Mutating a nanobody against ATP:cob(I)alamin adenosyltransferase

The target is ATP:cob(I)alamin adenosyltransferase from Pseudomonadota, or possibly one domain of it: MHIDTRQFPLVWMSASGASNWESEFNKLLLQGERFVLLTREIPARDKESDNASRKQLALWLKVNRDQLKHVCAGSIVVVGSQAIALPLQAVLGPLSKAFGYPIRAVAERHLDAEISSLLKRRLD

The starting binder is a nanobody of 116 residues: QLQLVESGGGLVQAGGSMRLSCAASGSISGNLMGWHRQAPGKQRELVAAIYRGYTKYDDSVKGRFTISRDNTKNTVYLQMNSLKVEDTAVYYCARLDFGNIEKPYWGQGTQVTVSS

Predicted complex (target, then binder):
């Protein structure tokens, strides 16, 4: 998993790439500034080579969930069309409840509006 | 190659009920399944989606439609009650694979016509 913070407060995630994501996430939490998580992928569940990475992510989430909830304005899965985005809500809705911040899927053309909406909702 | 075949569509009077079925040629137990519809001159829109025990409904069908699945039969159902003329559309079954969410599997569609 790779974390790209060059467009902060937009934080891009990909399932492929470097394995130093924990260090990058810890830096985000220490900064304490609000951000939006963005991805174009849903992590594959069936790859055996990812078991250790899934356990490491699960442990990190268990330790850091409360802080993440305070600084993460939301998470967006970016997809190609509304026909894909809307049914994903059956998956993302339960996750959003568990994490305590919005987790949404949007089509690419709606991405800028959704980012703005998430950042504004955390202003109070 | 996965095939999705819808059945159960037809003509029904307003206020009536109808049950759609979507038979899959392979397992559906770990997949996000859905029903979409497309009325003449409109874009295809979500009706309902199911992933394990979690569901999502379009607001226009909440309380009237129920999505369900039978994993032993690899079949997804849409029970449609209190049908309205505006429910008239071609209904499509879909499966999204998390490893390839940009390429859903679509069925051929089944026509539902609600007459007043």
């Amino acid at each position: 998993m790779h974390i790209d913070t060059r467009q902060f407060p937009l934080v891009w995630m990909s399932a492929s790439g470097a394995s130093n994501w924990e260090s990058e996430f810890n830096k985000l939490l220490l900064q304490g500034e609000r951000f939006v998580l963005l991805t174009r992928e849903i992590p594959a569940r069936d790859k055996e080579s990812d078991n250790a990475s899934r356990k490491q992510l699960a442990l990190w989430l268990k330790v850091n969930r409360d802080q993440l909830k305070h600084v993460c304005a939301g998470s967006i899965v970016v997809v190609g069309s509304q026909a894909i985005a809307l049914p994903l809500q059956a998956v993302l809705g339960p996750l959003s409840k568990a994490f305590g911040y919005p987790i949404r899927a949007v089509a690419e053309r709606h991405l800028d509006a959704e980012i703005s909406s998430l950042l504004k909702r955390r202003l109070d | 190659q996965l095939q999705l075949v819808e059945s159960g569509g037809g003509l029904v009077q307003a206020g009536g009920s109808m049950r759609l079925s979507c038979a899959a040629s392979g397992s559906i137990s770990g997949n996000l399944m859905g029903w979409h519809r497309q009325a003449p001159g409109k874009q295809r829109e979500l009706v309902a989606a199911i992933y394990r025990g979690y569901t999502k409904y379009d607001d226009s069908v909440k309380g009237r439609f129920t999505i369900s699945r039978d994993n032993t039969k690899n079949t997804v159902y849409l029970q449609m009650n209190s049908l309205k003329v505006e429910d008239t559309a071609v209904y499509y079954c879909a499966r999204l694979d998390f490893g390839n969410i940009e390429k859903p599997y679509w069925g051929q569609g089944t026509q539902v016509t609600v007459s007043s």

The site has two parts. A helical stretch of the target, from Ala83 to Pro94, offers a mostly nonpolar surface that includes Ile84, Pro87, Leu88 and Val91. Beside it, target loops carry Ile42, Val79, Gly80 and the charged pair Arg45 and Asp46. The nanobody meets the site with its three binding loops, CDR1 to CDR3, and a few framework residues. Numbering runs sequentially along each chain and follows no antibody scheme.

All structures and changes in binding here are computed, not measured. Each mutant is made from the best design so far, called the working design, and compared with it.

1. Binder Glu102, in CDR3, rests against target Val79 and Ile84 and hydrogen-bonds to the backbone of Gly80. Would E102V be a gain or a loss for binding? A large predicted loss. The mutant cannot be placed on the target with confidence. Valine is shorter and its side chain cannot form a hydrogen bond, so losing the link to Gly80 is a likely cause.

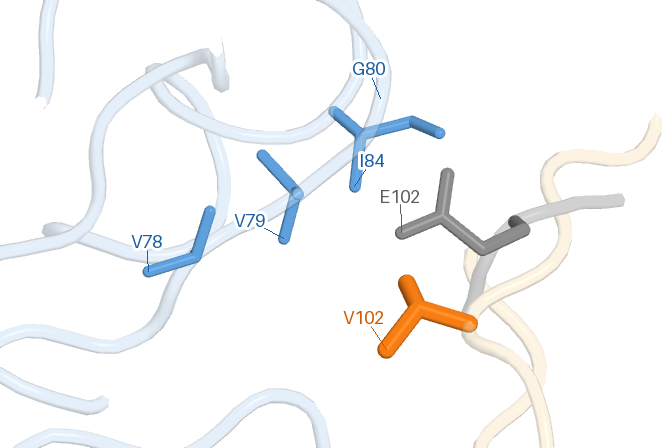
E102V laid onto the earlier design's pose, with the old side chain gray, the new one orange, and target Val79, Gly80 and Ile84 blue. Here and below, any dashes link polar atoms that lie close in one sampled model; the description keeps to bonds found in a majority of the models.

2. In CDR2, binder Tyr51 hydrogen-bonds to target Arg45 and leans on Val91. Does Y51Q show enhanced affinity over the working design? No, predicted affinity is greatly diminished, and no reliable pose emerges. Glutamine can still form hydrogen bonds, but probably cannot replace a rigid ring that covers the helix while holding a hydroxyl out to the loop.

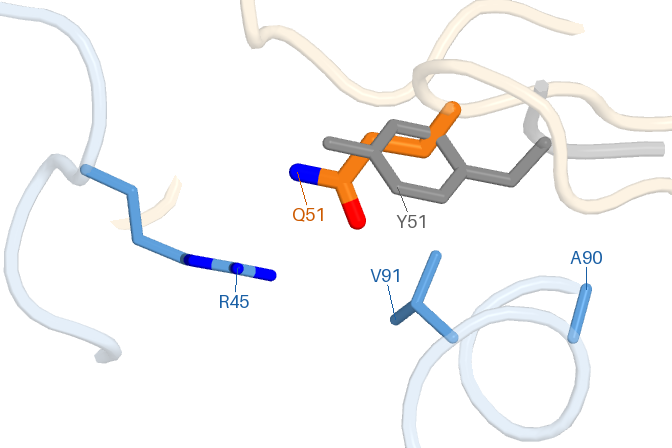
Y51Q with target Arg45, Ala90 and Val91.

3. Binder Lys56, also in CDR2, lies along target Gln89 and Ala90. What is the effect of K56I on binding? Unfavourable: predicted binding suffers. The mutant's position on the target is uncertain. Isoleucine branches right next to the backbone, which may fit this spot less well than lysine's slender, flexible stem.

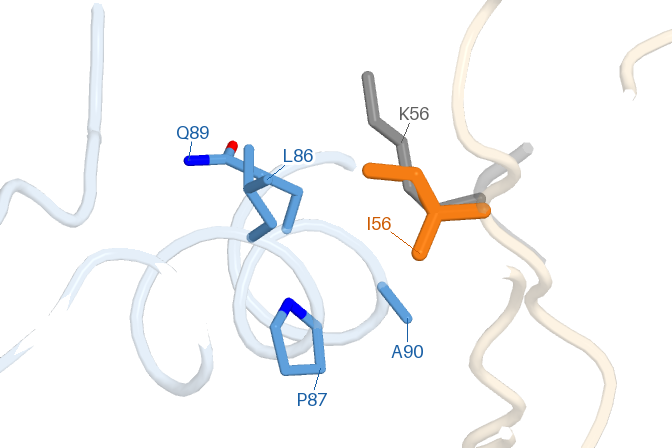
K56I with target Leu86, Pro87, Gln89 and Ala90.

4. Binder Ile101, in CDR3, touches target Ile42 and Ile84. With I101F in the binder, would the complex be more or less stable? Much less stable, by prediction, with no well-defined binding mode. Both side chains are hydrophobic, so the trouble is probably shape, with a broad, flat ring fitting poorly between the target's branched side chains.

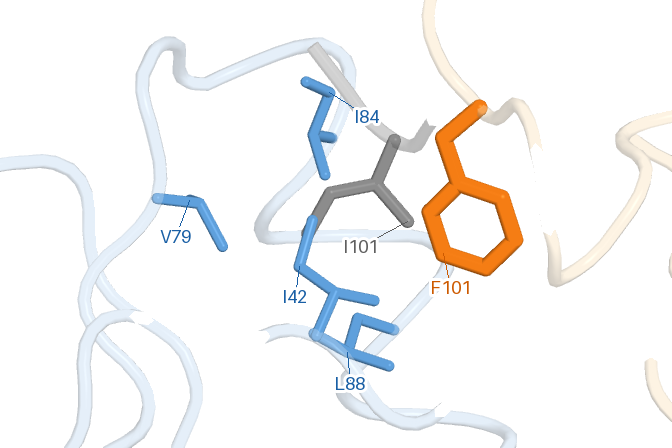
I101F with target Ile42, Val79, Ile84 and Leu88.

5. Binder Gly99, in CDR3, makes no lasting contact with the target. Is G99D affinity-enhancing, affinity-reducing or neutral? It is predicted to be affinity-enhancing, and it joins the working design. The new aspartate lies near target Asp46, where like charges should repel, so the contacts in this model do not explain the gain.

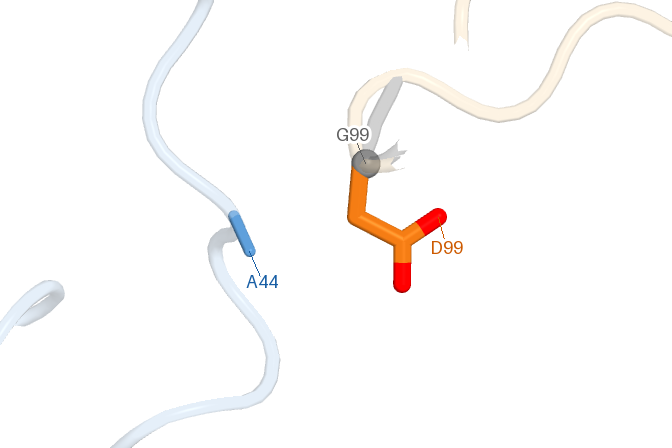
G99D with target Ala44.

6. Binder Lys56 still rests on target Gln89 and Ala90. Would K56N be a gain or a loss for binding? A large computed loss, and the nanobody has no dependable placement. Asparagine is short and polar, so it probably lacks the hydrocarbon surface that lysine lays against the helix.

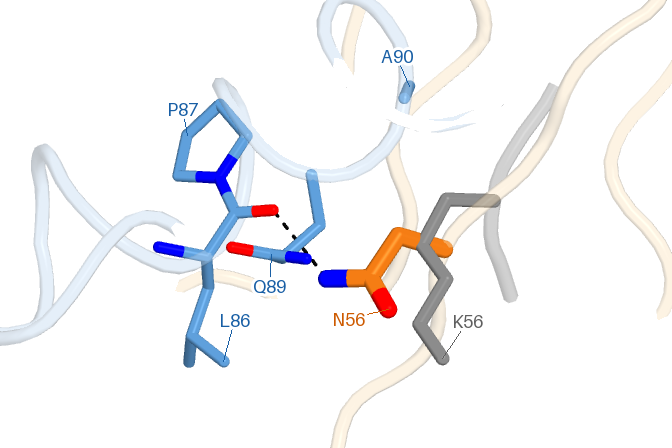
K56N with target Leu86, Pro87, Gln89 and Ala90.

7. Binder Asp99 sits close to the negative charge of target Asp46. Does D99S show enhanced affinity over the working design? No, modelled affinity is sharply diminished, and the pose becomes uncertain. Removing the apparent repulsion brings no benefit. Since aspartate outperforms both glycine and serine, its carboxylate may contribute something these contacts do not reveal.

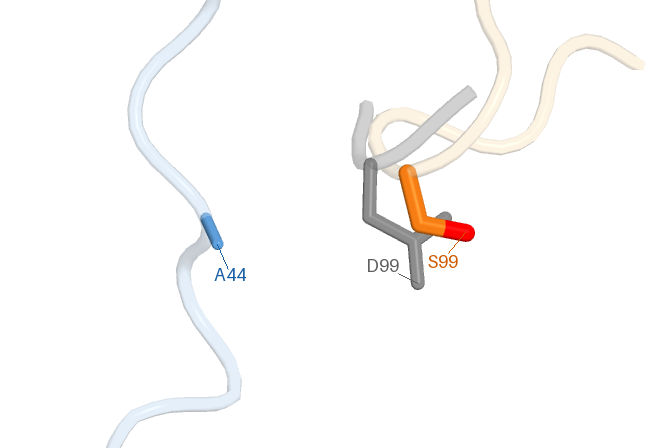
D99S with target Ala44.

8. Binder Ile101 now nestles against target Ile84 and Leu88. How does I101M affect binding? Unfavourably: binding is predicted to suffer. Methionine keeps the contact with Ile84 but loses Leu88, and neighbouring binder Glu102 loses its hydrogen bond to target Gly80. The stiffer isoleucine may both fill this patch and steady the adjoining part of CDR3.

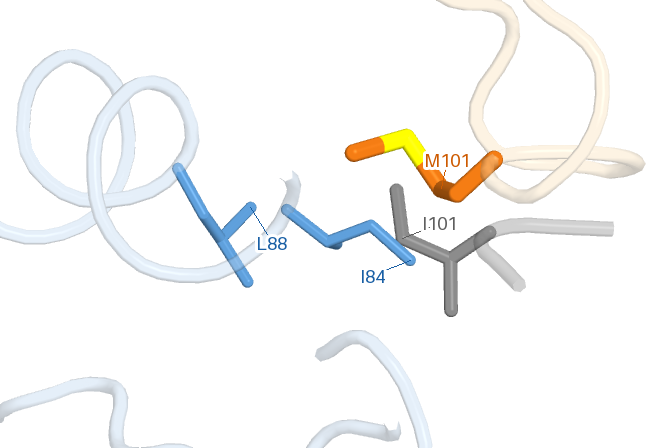
I101M with target Ile84 and Leu88.

9. With Asp99 in the binder, its Glu102 touches target Val79 and Ile84 and bonds to the Gly80 backbone. If E102V goes into this background, is the complex more or less stable? Far less stable in the prediction, again without a trustworthy pose. The same result in two backgrounds suggests that glutamate's reach and polar tip matter here.

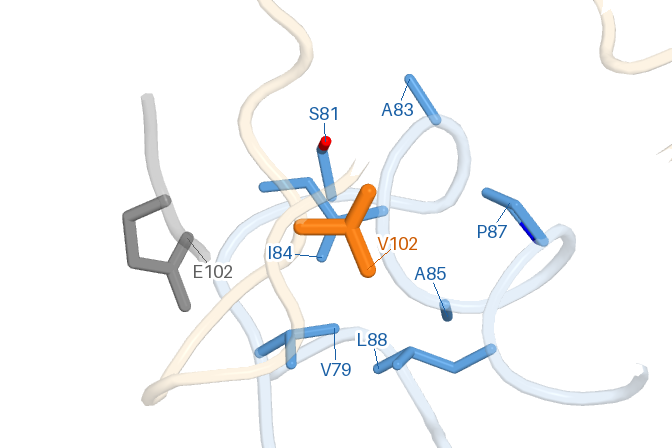
E102V laid onto the earlier design's pose, with target Val79, Ser81 and Ile84 among the residues drawn.

10. Binder Pro104, near the end of CDR3, sits against target Ile84. Is P104Y affinity-enhancing, affinity-reducing or neutral? Affinity-reducing, as modelled. The tyrosine only grazes target Ala83 and Pro87. Binder Leu96 gains a contact with target Leu88, but binder Ile101 and Glu102 both come away from target Ile84. Proline's rigidity probably helps shape the loop around that residue.

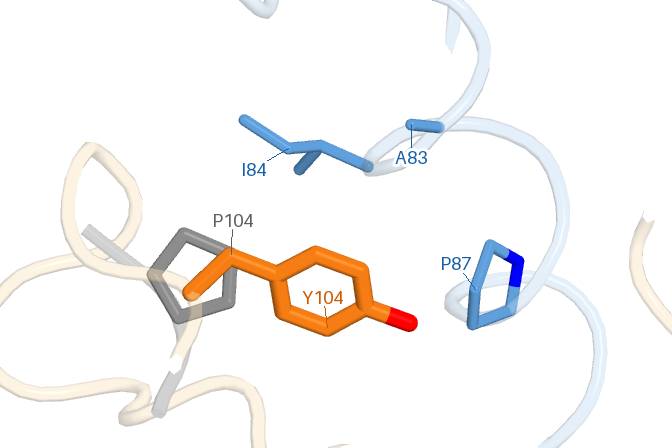
P104Y with target Ala83, Ile84 and Pro87.

11. Binder Tyr54, in CDR2, lies against target Pro94. Would Y54S be a gain or a loss for binding? A predicted gain, and the mutation is carried forward alongside G99D. Serine keeps the Pro94 contact and adds a hydrogen bond to the backbone of target Ala90. The short side chain seems to put a hydroxyl where the helix can use it, whereas tyrosine holds its own much farther out.

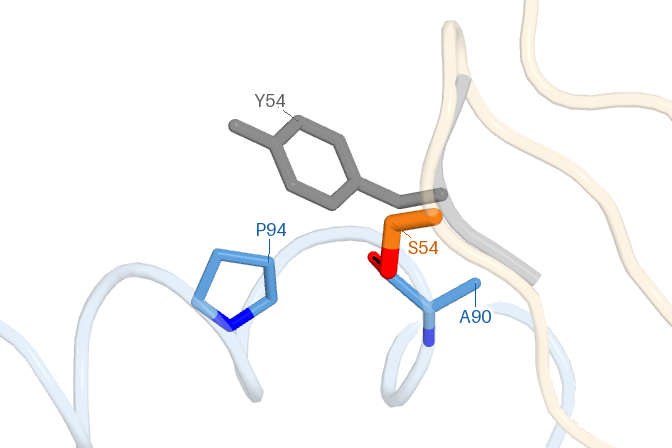
Y54S with target Ala90 and Pro94.

12. Binder Phe98, in CDR3, contacts target Ile42, Leu88 and Val91. Does F98Y show enhanced affinity over the working design? No, computed affinity is much diminished, and no convincing arrangement of the complex is found. The only addition is a hydroxyl, which probably finds neither room nor a hydrogen-bond partner among these nonpolar side chains.

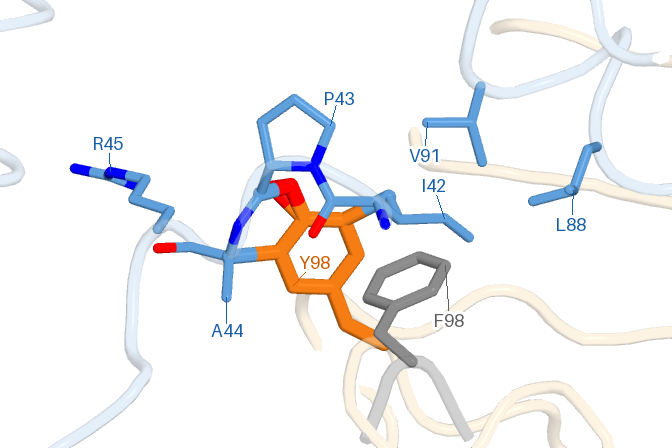
F98Y with target Ile42, Arg45, Leu88 and Val91.

13. Binder Thr55, in CDR2, only brushes target Ala90. What does T55M do to binding? The effect is neutral: predicted binding is essentially unaltered, and the working design keeps threonine. Methionine makes the same glancing contact, which suggests that its extra length finds nothing useful to touch.

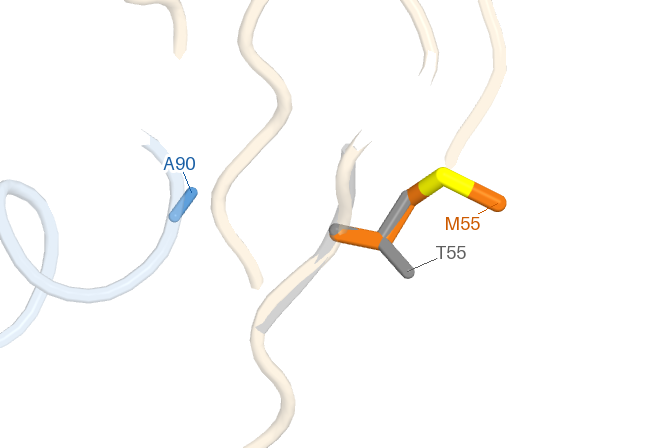
T55M with target Ala90.

14. Binder Leu96, near the start of CDR3, presses on target Ile84 and Pro87. With L96Y, would the complex be more or less stable? More stable, by prediction, so Tyr96 enters the working design. It touches the same target residues, perhaps covering them more fully with its ring. Elsewhere, binder Pro104 picks up contact with target Ile84, and binder Arg52 no longer sits near the like charge of target Arg45. A better overall seating may therefore contribute.

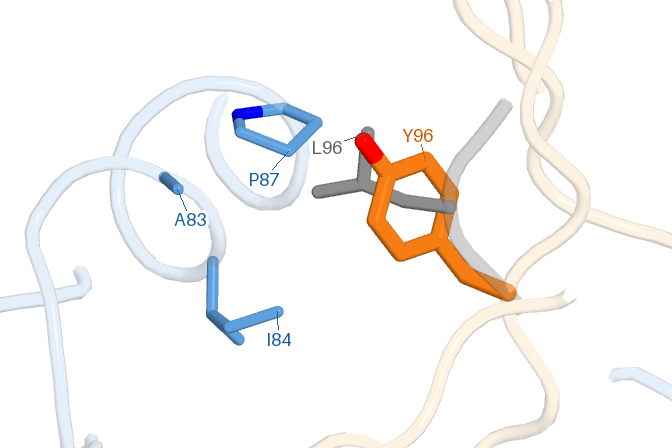
L96Y with target Ala83, Ile84 and Pro87.

15. Binder Arg52, in CDR2, now hydrogen-bonds to the backbone of target Arg45. Is R52W affinity-enhancing, affinity-reducing or neutral? It is computed to be affinity-reducing. Tryptophan finds no consistent partner on the target, so the likely cost is a hydrogen bond given up with no packing in return.

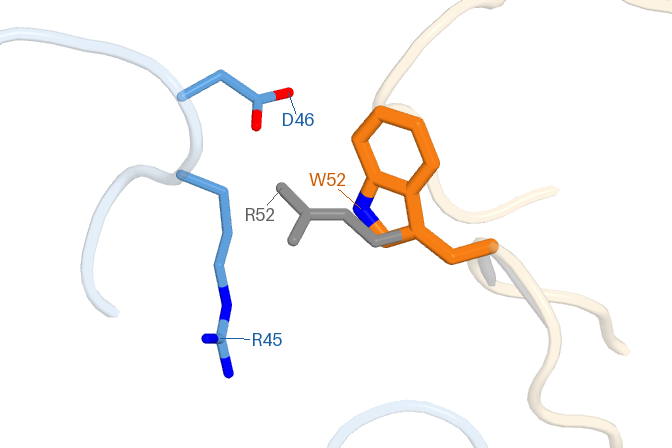
R52W with target Arg45 and Asp46.

16. Binder Tyr96 covers target Ile84 and Pro87. Would Y96M be a gain or a loss for binding? A large predicted loss. Methionine reaches both of the same residues, so the contacts alone do not account for the drop. With tyrosine ahead of both leucine and methionine, a broad, rigid ring may suit this face of the helix better than an aliphatic chain.

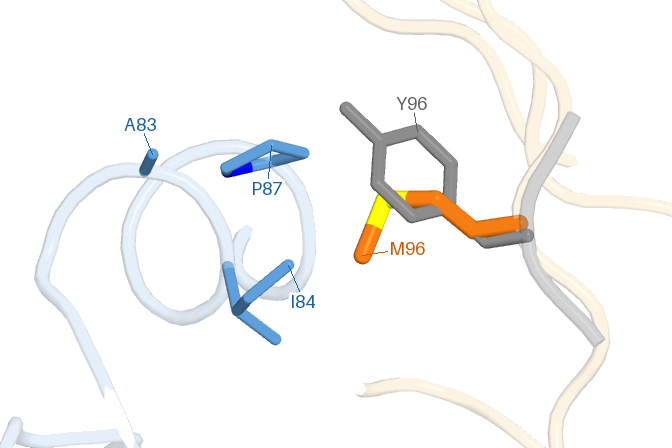
Y96M with target Ala83, Ile84 and Pro87.

17. Binder Ile101 now meets target Ile42, Ile84 and Leu88. Does I101F show enhanced affinity over this working design? No, predicted affinity is strongly diminished. Phenylalanine keeps those partners, but binder Phe98 loses its contact with target Arg45. The larger ring may fit only by nudging the rest of CDR3 out of position.

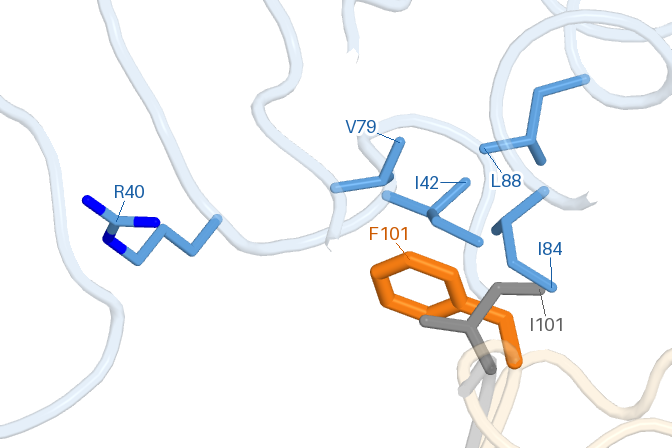
I101F with target Ile42, Val79, Ile84 and Leu88.

18. Binder Lys56 continues to run alongside target Gln89 and Ala90. What is the effect of K56L on binding? Neutral: modelled binding is about the same, and lysine stays. Leucine preserves both contacts, so the positive charge appears dispensable. Unlike isoleucine or asparagine, it offers a nonpolar chain with no branch next to the backbone. That may explain the difference, although each mutation goes into a different background.

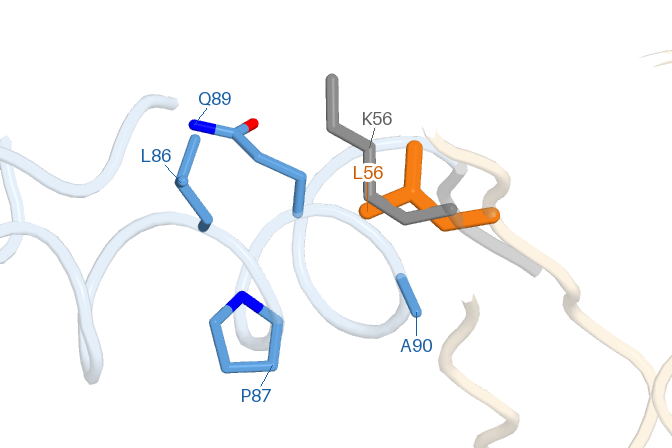
K56L with target Leu86, Pro87, Gln89 and Ala90.

19. Binder Phe98 now contacts target Ile42, Ala44, Arg45, Asp46, Arg54 and Val91, and its backbone hydrogen-bonds to Asp46. If F98W goes in, is the complex more or less stable? Much less stable, as computed. Tryptophan touches target Ile42, Arg45, Leu88 and Val91, but gives up Ala44, Asp46 and Arg54 along with the hydrogen bond. Together with the tyrosine result, this suggests a space closely matched to phenylalanine.

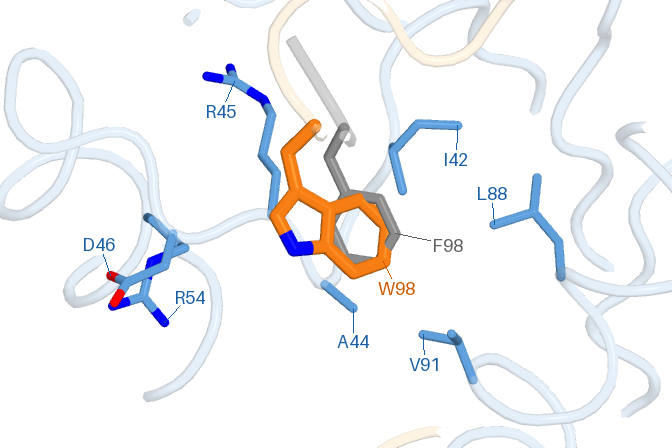
F98W with target Ile42, Ala44, Arg45, Asp46, Arg54, Leu88 and Val91.

The best design of the series is Y54S/L96Y/G99D, which is predicted to bind far better than the start and has a confidently modelled interface. Its sequence is: QLQLVESGGGLVQAGGSMRLSCAASGSISGNLMGWHRQAPGKQRELVAAIYRGSTKYDDSVKGRFTISRDNTKNTVYLQMNSLKVEDTAVYYCARYDFDNIEKPYWGQGTQVTVSS

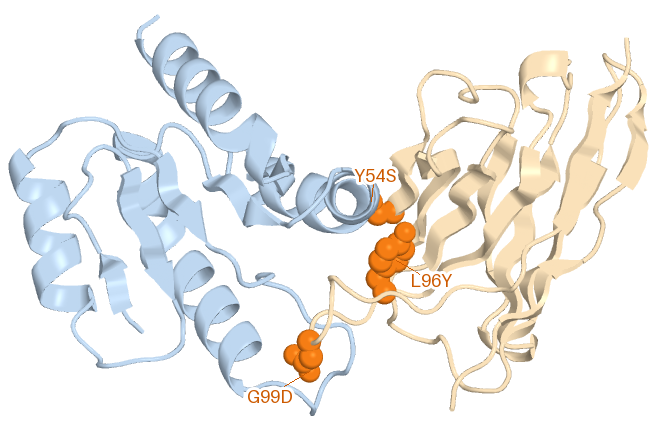
The final complex, with the target pale blue, the binder pale orange, and the side chains that differ from the start as orange spheres.

So what does this target want from a binder? The predictions favour a closely fitted hydrophobic core in CDR3. Binder Tyr96 covers target Ile84 and Pro87, binder Phe98 bridges the target's Ile42 loop and Val91, and binder Ile101 sits among target Ile42, Ile84 and Leu88. Proline at binder position 104 appears to support this arrangement. Binder Leu32, Leu46 and Ala49 also meet target Pro87, though no mutant tests them.

Around that core, the predictions favour polar groups at the proper reach, often paired with the target's backbone. In the final model, binder Tyr51 and Arg52 bond to the backbone of target Arg45, the short binder Ser54 to that of target Ala90, and the longer binder Glu102 to that of target Gly80. Binder Asp99 makes a hydrogen bond to target Asn51 and a salt bridge with target Arg54, a plausible reason to prefer an acid there.

The predictions argue against larger rings at binder position 98, phenylalanine or methionine at 101, methionine at 96, tyrosine at 104, and trading the hydrogen bonds at 52 or 102 for hydrophobic surface. They leave more freedom at 55, which accepts methionine, and some at 56, where lysine or leucine serves but isoleucine and asparagine fall short.